# A helical minibinder against the UPF0342 protein SZO_10960

The target was SZO_10960, a UPF0342 protein from Streptococcus equi subsp. zooepidemicus. The site lay almost entirely on helices, where aliphatic and aromatic side chains were interspersed with polar ones, especially glutamine.

Target sequence, possibly one domain of the protein: MSQDIYDYANKLERAVRALPEYRKALEAREEIKADEAASQLFDEFVAVQEKLQGLMQTGQLPTETEQADIQALSQKIEANDLLKGYFNAQQALSIYVNDIERIVFAPLKDLAK

The binder had 63 residues, with two helices joined by a loop, and at first could not be placed reliably on the target.

Starting sequence: SKKEIEKEIKFLKALVFYVKFYAFNYLAEHAGEPGAKEYYNELKGFAEALEKKIKKLEKELKQ

Folding the sequences together gives this model.
């Protein structure tokens, strides 16, 4: 019976996998992989993410040129239905994950008080 | 100027989008690793701070 907490954790994992937002994200990712234009745009997005991470690690701000590139790419993504759908589904999924984290950690937060 | 405020809002919104996307994928890849939750929370906090700045700028634009 000490496995009850892990049974609940496994049920939670299955519930997350059953979310429409999760299934939408998986489908969109596969559609992006199959679409050359969407794949190229996704690769550009990843490259910008890597640049931003580098800037944050060194405490640097993006240059005006980099800011313009970031803004232009964001507009291209907004115009691509596959990428827009993927990012929207992922954003909605992140809300569930944040709520679940808050619920799971509440007992530990109470112990620290 | 209103044009400069609008330009900053558009940039900040794009930055929020990139930071949130990165934060989620970082958590998915690194969940359970030492320091991963703390870094994820830092990224979320950064995105939230940017969102607050956007709201402030949008209010200024309407005045």
């Amino acid at each position: 019976m000490s496995q009850d907490i892990y049974d609940y954790a496994n049920k939670l994992e299955r519930a997350v996998r059953a979310l429409p937002e999760y299934r939408k994200a998986l489908e969109a990712r596969e559609e992006i992989k199959a679409d050359e234009a969407a794949s190229q745009l996704f690769d550009e997005f990843v490259a910008v993410q890597e640049k931003l991470q580098g800037l944050m690690q060194t405490g640097q701000l993006p240059t005006e040129t980099e800011q313009a590139d970031i803004q232009a790419l964001s507009q291209k993504i907004e115009a691509n239905d596959l990428l827009k759908g993927y990012f929207n589904a992922q954003q909605a999924l992140s809300i569930y994950v944040n709520d679940i984290e808050r619920i799971v950690f509440a007992p530990l937060k109470d112990l620290a008080k | 100027s209103k044009k400069e405020i609008e330009k900053e809002i558009k940039f900040l919104k794009a930055l929020v989008f990139y930071v949130k996307f990165y934060a989620f994928n970082y958590l998915a890849e690194h969940a359970g690793e030492p320091g991963a939750k703390e870094y994820y929370n830092e990224l979320k906090g950064f995105a939230e701070a940017l969102e607050k700045k956007i709201k402030k700028l949008e209010k200024e634009l309407k005045q």

All structures and effects on binding described here were computed, not measured in a laboratory. Each mutant was made from the best design at that point, called the parent sequence, and compared with it. Swaps always refer to binder positions.

## The first helix and the central hydrophobic patch

Carrying Y18F, Y22H and K37I, the binder was predicted to bind better than the starting sequence, and all three swaps were kept. A defined complex emerged, with binder Phe18 against a hydrophobic patch formed by target Phe45, Val48, Leu52, Ile70 and Leu73. Binder His22 hydrogen-bonded to target Gln49, while Ile37, on the binder's second helix, rested against target Glu101 and Phe105. No single swap could be credited.

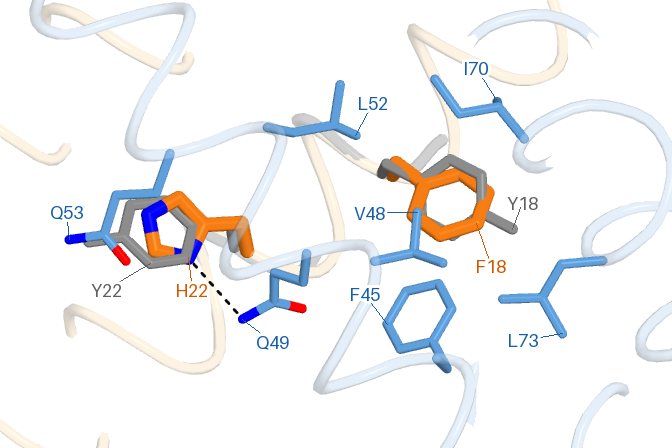
Y18F and Y22H, with old side chains gray, new ones orange, and target residues including Phe45, Gln49 and Ile70 blue. The close-ups each come from a single predicted structure, whose polar contacts are dashed; a bond that most other predictions lack is treated as absent in the text.

The predicted affinity with F24D, A28V and I37Q showed a large improvement, and this mutant became the parent sequence. Binder Val28 took over the target surface that Phe24 had covered, at Gln90, Leu93 and Ser94, while the new Asp24 hydrogen-bonded to that serine. Binder Gln37 traded packing for a hydrogen bond to target Asn98. Together, the swaps may have matched this largely polar helix better while keeping its leucine covered.

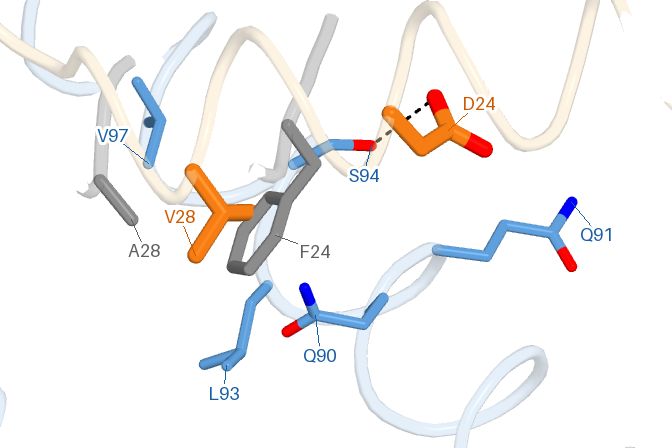
F24D and A28V beside target Gln90, Gln91, Leu93 and Ser94.

When F18L was made alone, the binder was predicted to bind better, and the swap was retained. The leucine kept contact with target Ile70, Leu73 and Ser74 but gave up the ring's reach to Phe45, Val48 and Ile77. A smaller, branched side chain apparently fitted the patch more comfortably, despite touching less of it.

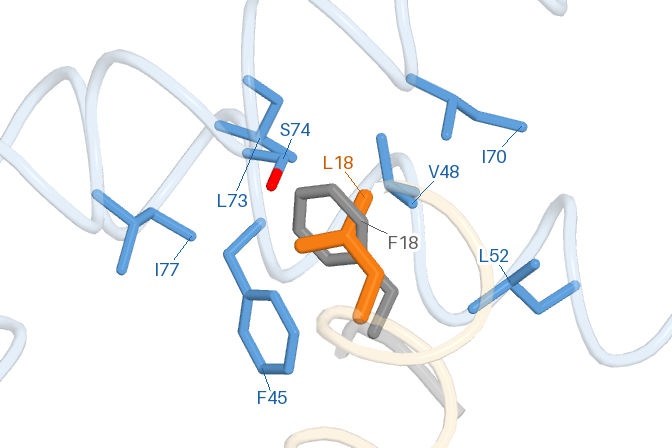
F18L among target Phe45, Ile70, Leu73 and Ser74.

With L18F, F21H and H22Y present, the binder's modelled hold loosened, and the parent sequence stood. Binder Phe18 regained its broad contacts, His21 lost the former ring's packing against target Ile77 and Tyr86, and Tyr22 hydrogen-bonded to target Gln53 instead of Gln49. Undoing the favorable leucine swap probably contributed, although the other changes could have added to the cost.

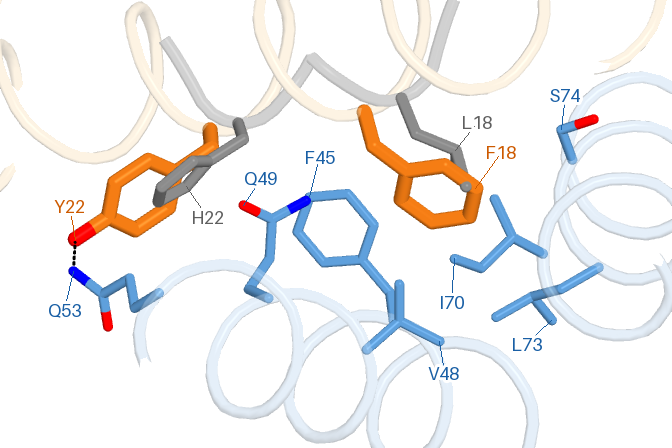
L18F and H22Y near target Phe45, Gln49, Gln53 and Ile70.

## The two ends of the first helix's contact face

Carrying F11S, K20L and Q37H, the binder was expected to bind much like the parent sequence, and the swaps were not adopted. Binder Phe11 had lain against target Pro62, Gln67, Ile70 and Gln71, whereas serine offered a hydrogen bond to Gln67. Binder position 20 went from grazing target Phe87 to having no lasting contact, and His37 hydrogen-bonded to target Asn98 and Glu101. Polar gains may have offset lost packing.

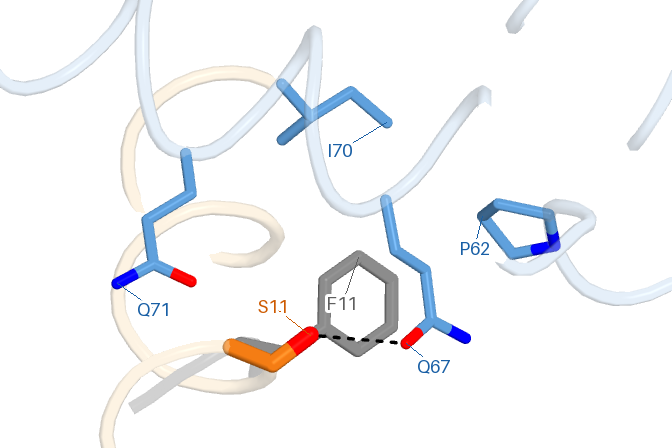
F11S beside target Pro62, Gln67, Ile70 and Gln71.

The computed affinity with F11H alone showed no real departure from the parent sequence, which was retained. Histidine packed against target Gln67, made a backbone hydrogen bond with it and also bonded to Gln71. This glutamine-rich edge seemed to accept polar contacts about as readily as a hydrophobic ring.

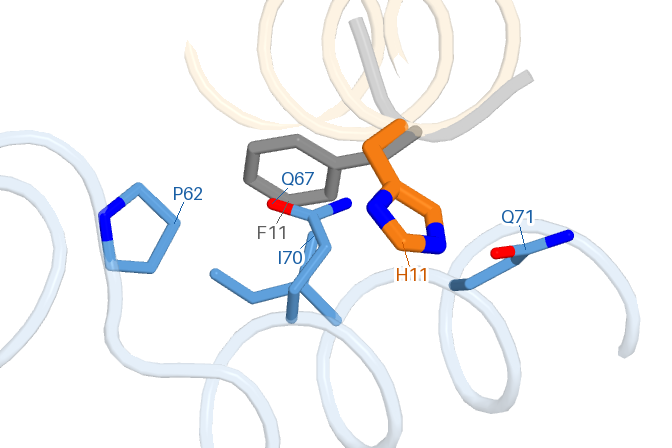
F11H beside target Pro62, Gln67, Ile70 and Gln71.

When L27Q, V28N and Q37Y were made, predicted binding was worse, and the mutant was dropped. Binder Gln27 gained a hydrogen bond to target Glu101, and Asn28 bonded to target Gln90 and Ser94, but Tyr37 lost the bond to target Asn98. Amides placed against the target's Leu93 and Val97 may have cost more in shed water than their new bonds repaid.

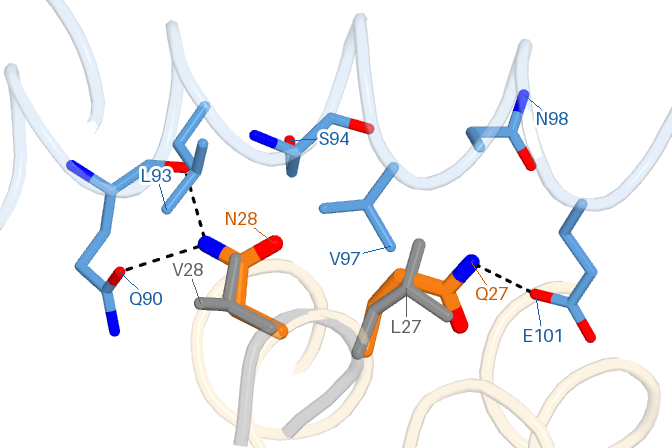
V28N and L27Q near target Gln90, Leu93, Val97 and Glu101.

## The central patch and its flanks

With F17V, D24L and A31V present, the predicted grip weakened, and none was kept. Binder Val17 no longer reached target Ile77, Leu24 could not reproduce the aspartate's hydrogen bond to target Ser94, and Val31 in the loop only brushed target Val97, where alanine had packed. Any of these losses might have mattered.

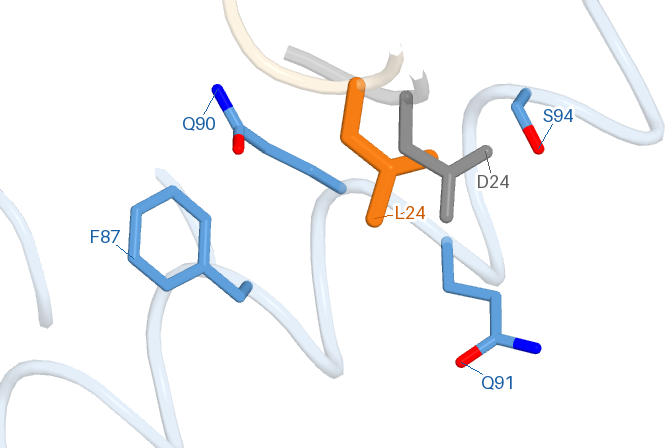
D24L beside target Phe87, Gln90, Gln91 and Ser94.

Carrying L15W, the binder probably bound worse, though the prediction was uncertain, and leucine stayed. Tryptophan added target Leu52 and Pro62 to the existing contact with Ile70. However, binder His22 lost its own packing against that leucine and Phe21 left target Tyr86, suggesting that the bulky indole shifted the helix.

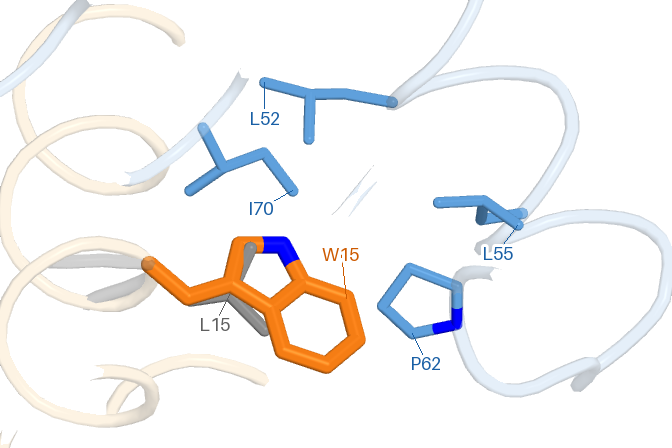
L15W among target Leu52, Leu55, Pro62 and Ile70.

The modelled affinity with F11T, L18Y and F46Y declined, leaving the parent sequence in place. Binder Thr11 exchanged some packing for a hydrogen bond to target Gln71, and Tyr46 extended from target Met56 to Leu61 and Pro62. Binder Tyr18 reached across the central patch to hydrogen-bond with the target backbone at Phe45 and Gln49, while its neighbor Phe17 lost target Ser74 and Ile77. Crowding by a ring at position 18 was one plausible cause.

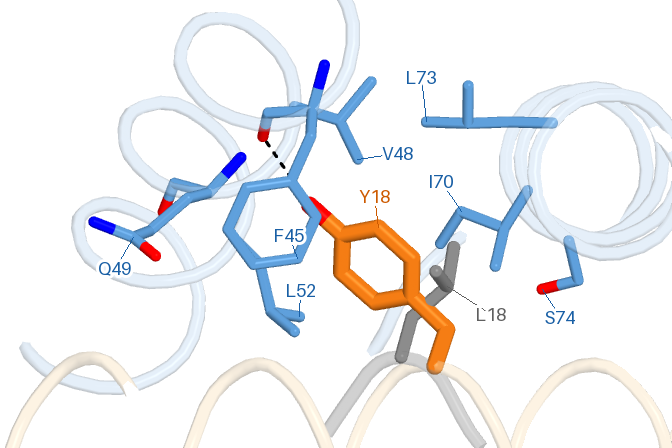
L18Y among target Phe45, Gln49, Leu52 and Leu73.

When F21A and K62A were made, the binder was predicted to bind better, and both entered the parent sequence. Binder Ala21 still touched target Phe45 and Phe87, although the ring's contacts with Ile77 and Tyr86 were gone. Binder position 62 had no persistent target contact before or after. Relief of crowding among the target's aromatic residues was a reasonable inference, but the two swaps were never separated.

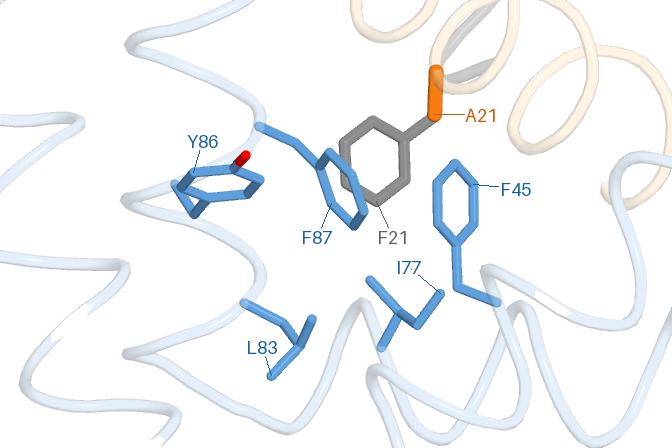
F21A beside target Phe45, Ile77, Tyr86 and Phe87.

With L18H, H22Y and Q37K present, the computed hold loosened greatly, and the mutant was discarded. Binder His18 left the leucine's target partners, Leu52, Ile70, Leu73 and Ser74, for Phe45, Val48 and Gln49. Binder Tyr22 lacked the histidine's hydrogen bond to target Gln49. A new salt bridge from binder Lys37 to target Glu101 evidently did not compensate.

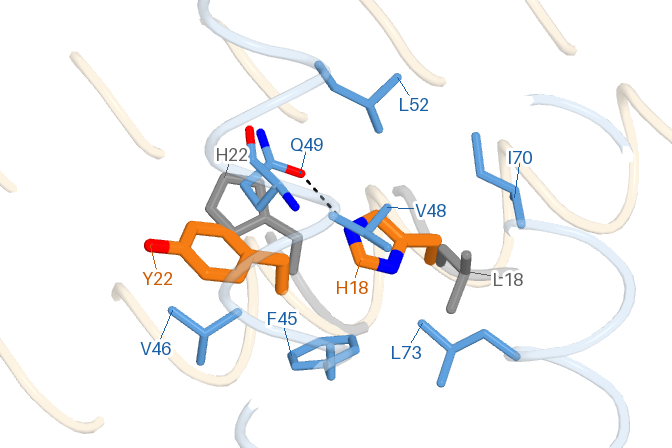
L18H and H22Y near target Phe45, Val48, Gln49 and Ile70.

Carrying L18H alone, the binder was predicted to bind far worse than the parent sequence, so leucine remained. Histidine sat among target Val48, Leu52, Ile70 and Leu73 and found backbone hydrogen bonds, but binder Leu15 and Phe17 lost their respective contacts with target Ile70 and Ser74. Burying a polar ring in so hydrophobic a patch was probably costly, and this swap could have accounted for much of the preceding mutant's decline.

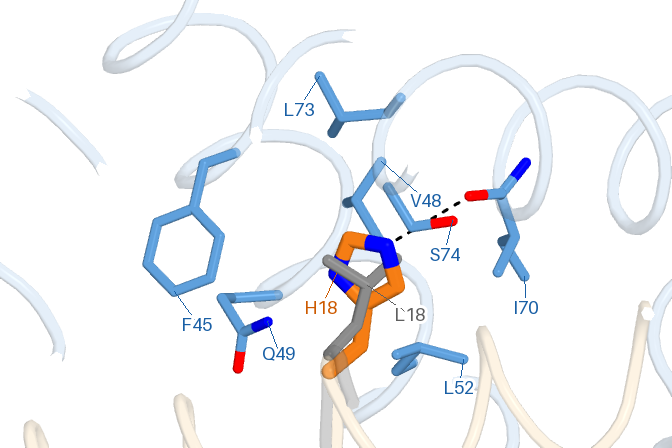
L18H among target Val48, Leu52, Ile70 and Leu73.

The predicted affinity with A14Q, D24L and F46W fell steeply, and the swaps were rejected. Binder Gln14 lost alanine's contact with target Ile70 and touched Ser74, Leu24 again forfeited the bond to target Ser94, and Trp46 exchanged target Leu55 for Leu52. Added bulk at a close-packed position and the missing hydrogen bond were both possible causes.

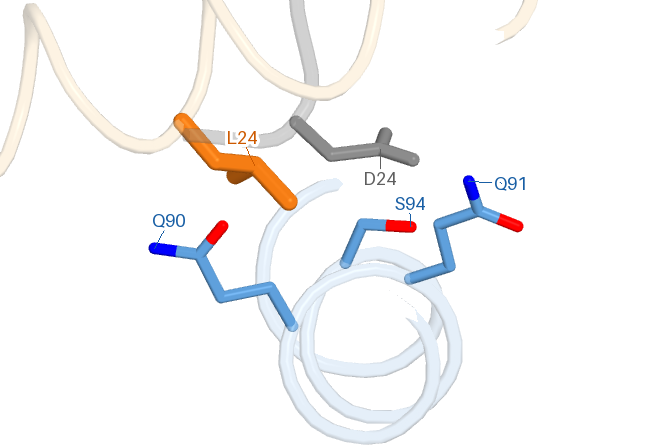
D24L beside target Gln90, Gln91 and Ser94.

When L18H, D24F and A31G were made, predicted binding was far worse, and the parent sequence stood. The binder could no longer be positioned with confidence, so there were no new contacts to interpret. The swaps had removed the leucine from the central patch, the aspartate that bonded to target Ser94 and the methyl group facing target Val97.

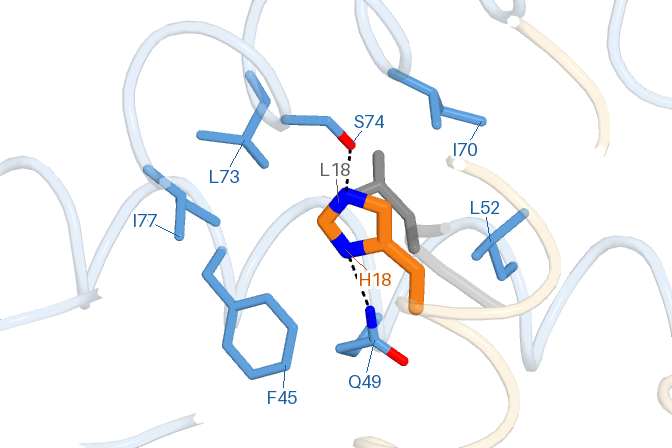
L18H with target Phe45, Leu52, Ile70 and Leu73.

## The glutamine contacts, loop and second helix

With N25Y present, the modelled hold stayed about the same, and asparagine was retained. Binder Asn25 had bridged target Gln49 and Gln90 with hydrogen bonds while touching Phe45. Tyrosine gave up those bonds and lay against target Phe42 and Phe45. At this boundary between polar and aromatic surfaces, ring packing apparently made up for the lost bridge.

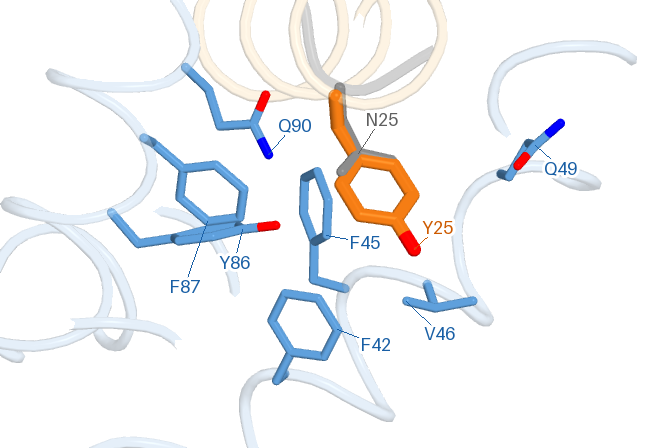
N25Y among target Phe42, Phe45, Gln49 and Gln90.

Carrying F11M, A31L and Y39N, the binder was expected to bind worse, and the mutant was set aside. Binder Met11 lost target Ile70, and Asn39 replaced packing against target Gln53 and Met56 with a hydrogen bond to the glutamine. Binder Leu31 scarcely met target Val97, while nearby Val28 lost target Leu93 and Ser94, as though the larger loop residue had pushed this end away.

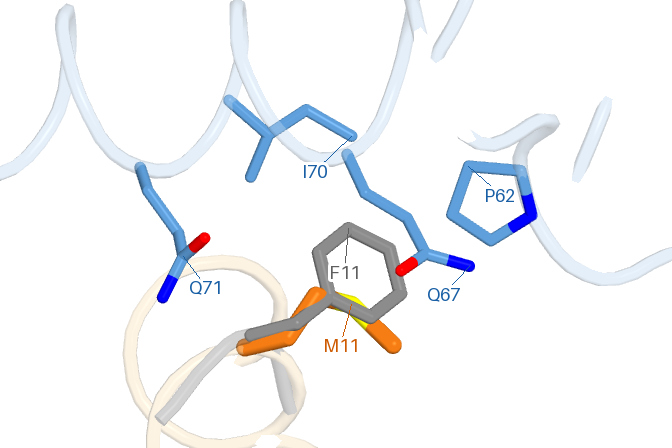
F11M beside target Pro62, Gln67, Ile70 and Gln71.

The computed affinity with N25V and E42Y declined from the parent sequence, and neither was kept. Binder Val25 touched target Phe45, Phe87 and Gln90 but could not bridge the glutamines, while Tyr42 met target Met56 just as glutamate had. Valine may have surrendered the hydrogen bonds without supplying an aromatic ring in return, although its effect was not isolated.

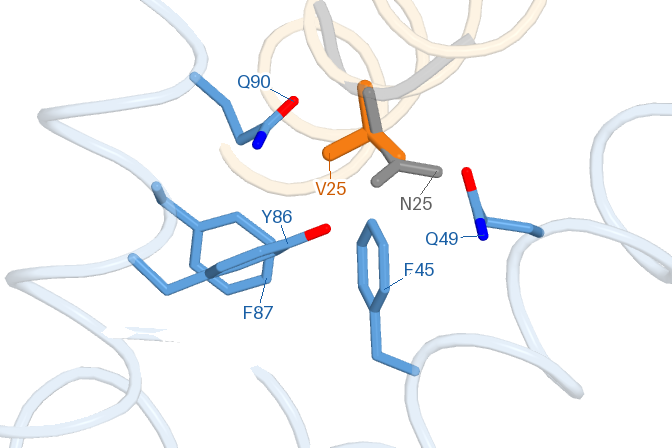
N25V among target Phe45, Gln49, Phe87 and Gln90.

When F11Y and A31K were made, the binder was predicted to bind far worse, and both were discarded. Binder Tyr11 kept the old ring's partners except target Pro62, and Lys31 stayed on target Val97 while adding a salt bridge to Glu101. Elsewhere, binder Leu18 lost target Leu52 and Ser74. These modest changes did not readily explain so large a decline.

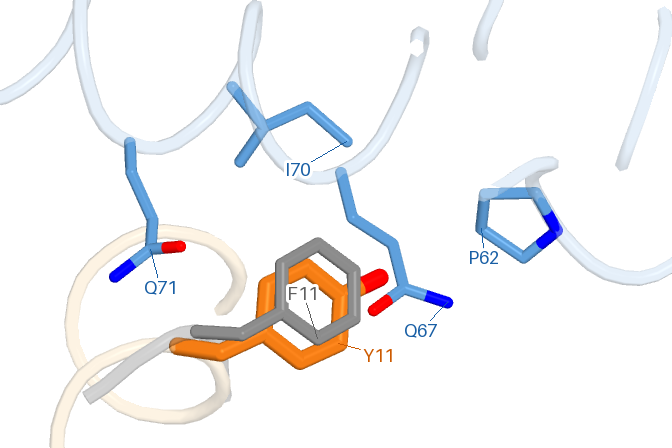
F11Y beside target Pro62, Gln67, Ile70 and Gln71.

## The interface as a whole

The best design was the mutant that introduced F21A and K62A. It differed from the start by Y18L, F21A, Y22H, F24D, A28V, K37Q and K62A, had a confidently modelled interface, and was predicted to bind far better.

Final sequence: SKKEIEKEIKFLKALVFLVKAHADNYLVEHAGEPGAQEYYNELKGFAEALEKKIKKLEKELAQ

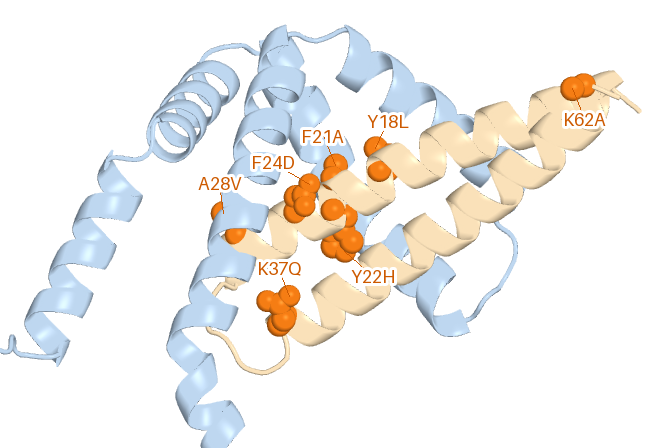
The final complex, with the target pale blue, the binder pale orange, and side chains that differ from the start as orange spheres.

The predictions favored a first helix with compact hydrophobic side chains at its center. The clearest case was binder Leu18, against target Leu52, Ile70 and Leu73, where phenylalanine was worse and histidine far worse. Evidence from combined swaps also supported small residues at binder positions 14, 21 and 31, an aromatic Phe17 reaching target Ile77, and aliphatic Leu27 and Val28 over target Val97 and Leu93.

Around this core, the favored binder paired His22 with target Gln49, Asp24 with target Ser94 and Gln37 with target Asn98 through hydrogen bonds, while its aromatic Tyr39 and Phe46 covered target Met56. Binder position 11 accepted phenylalanine or histidine, and position 25 asparagine or tyrosine. The predictions argued against rings at position 18, probably against tryptophan at 15 and, less directly, against a hydrophobic residue at 24 or replacing alanine at 31. Extra hydrogen bonds and salt bridges did not rescue predicted binding in mutants that put a polar ring into the central patch.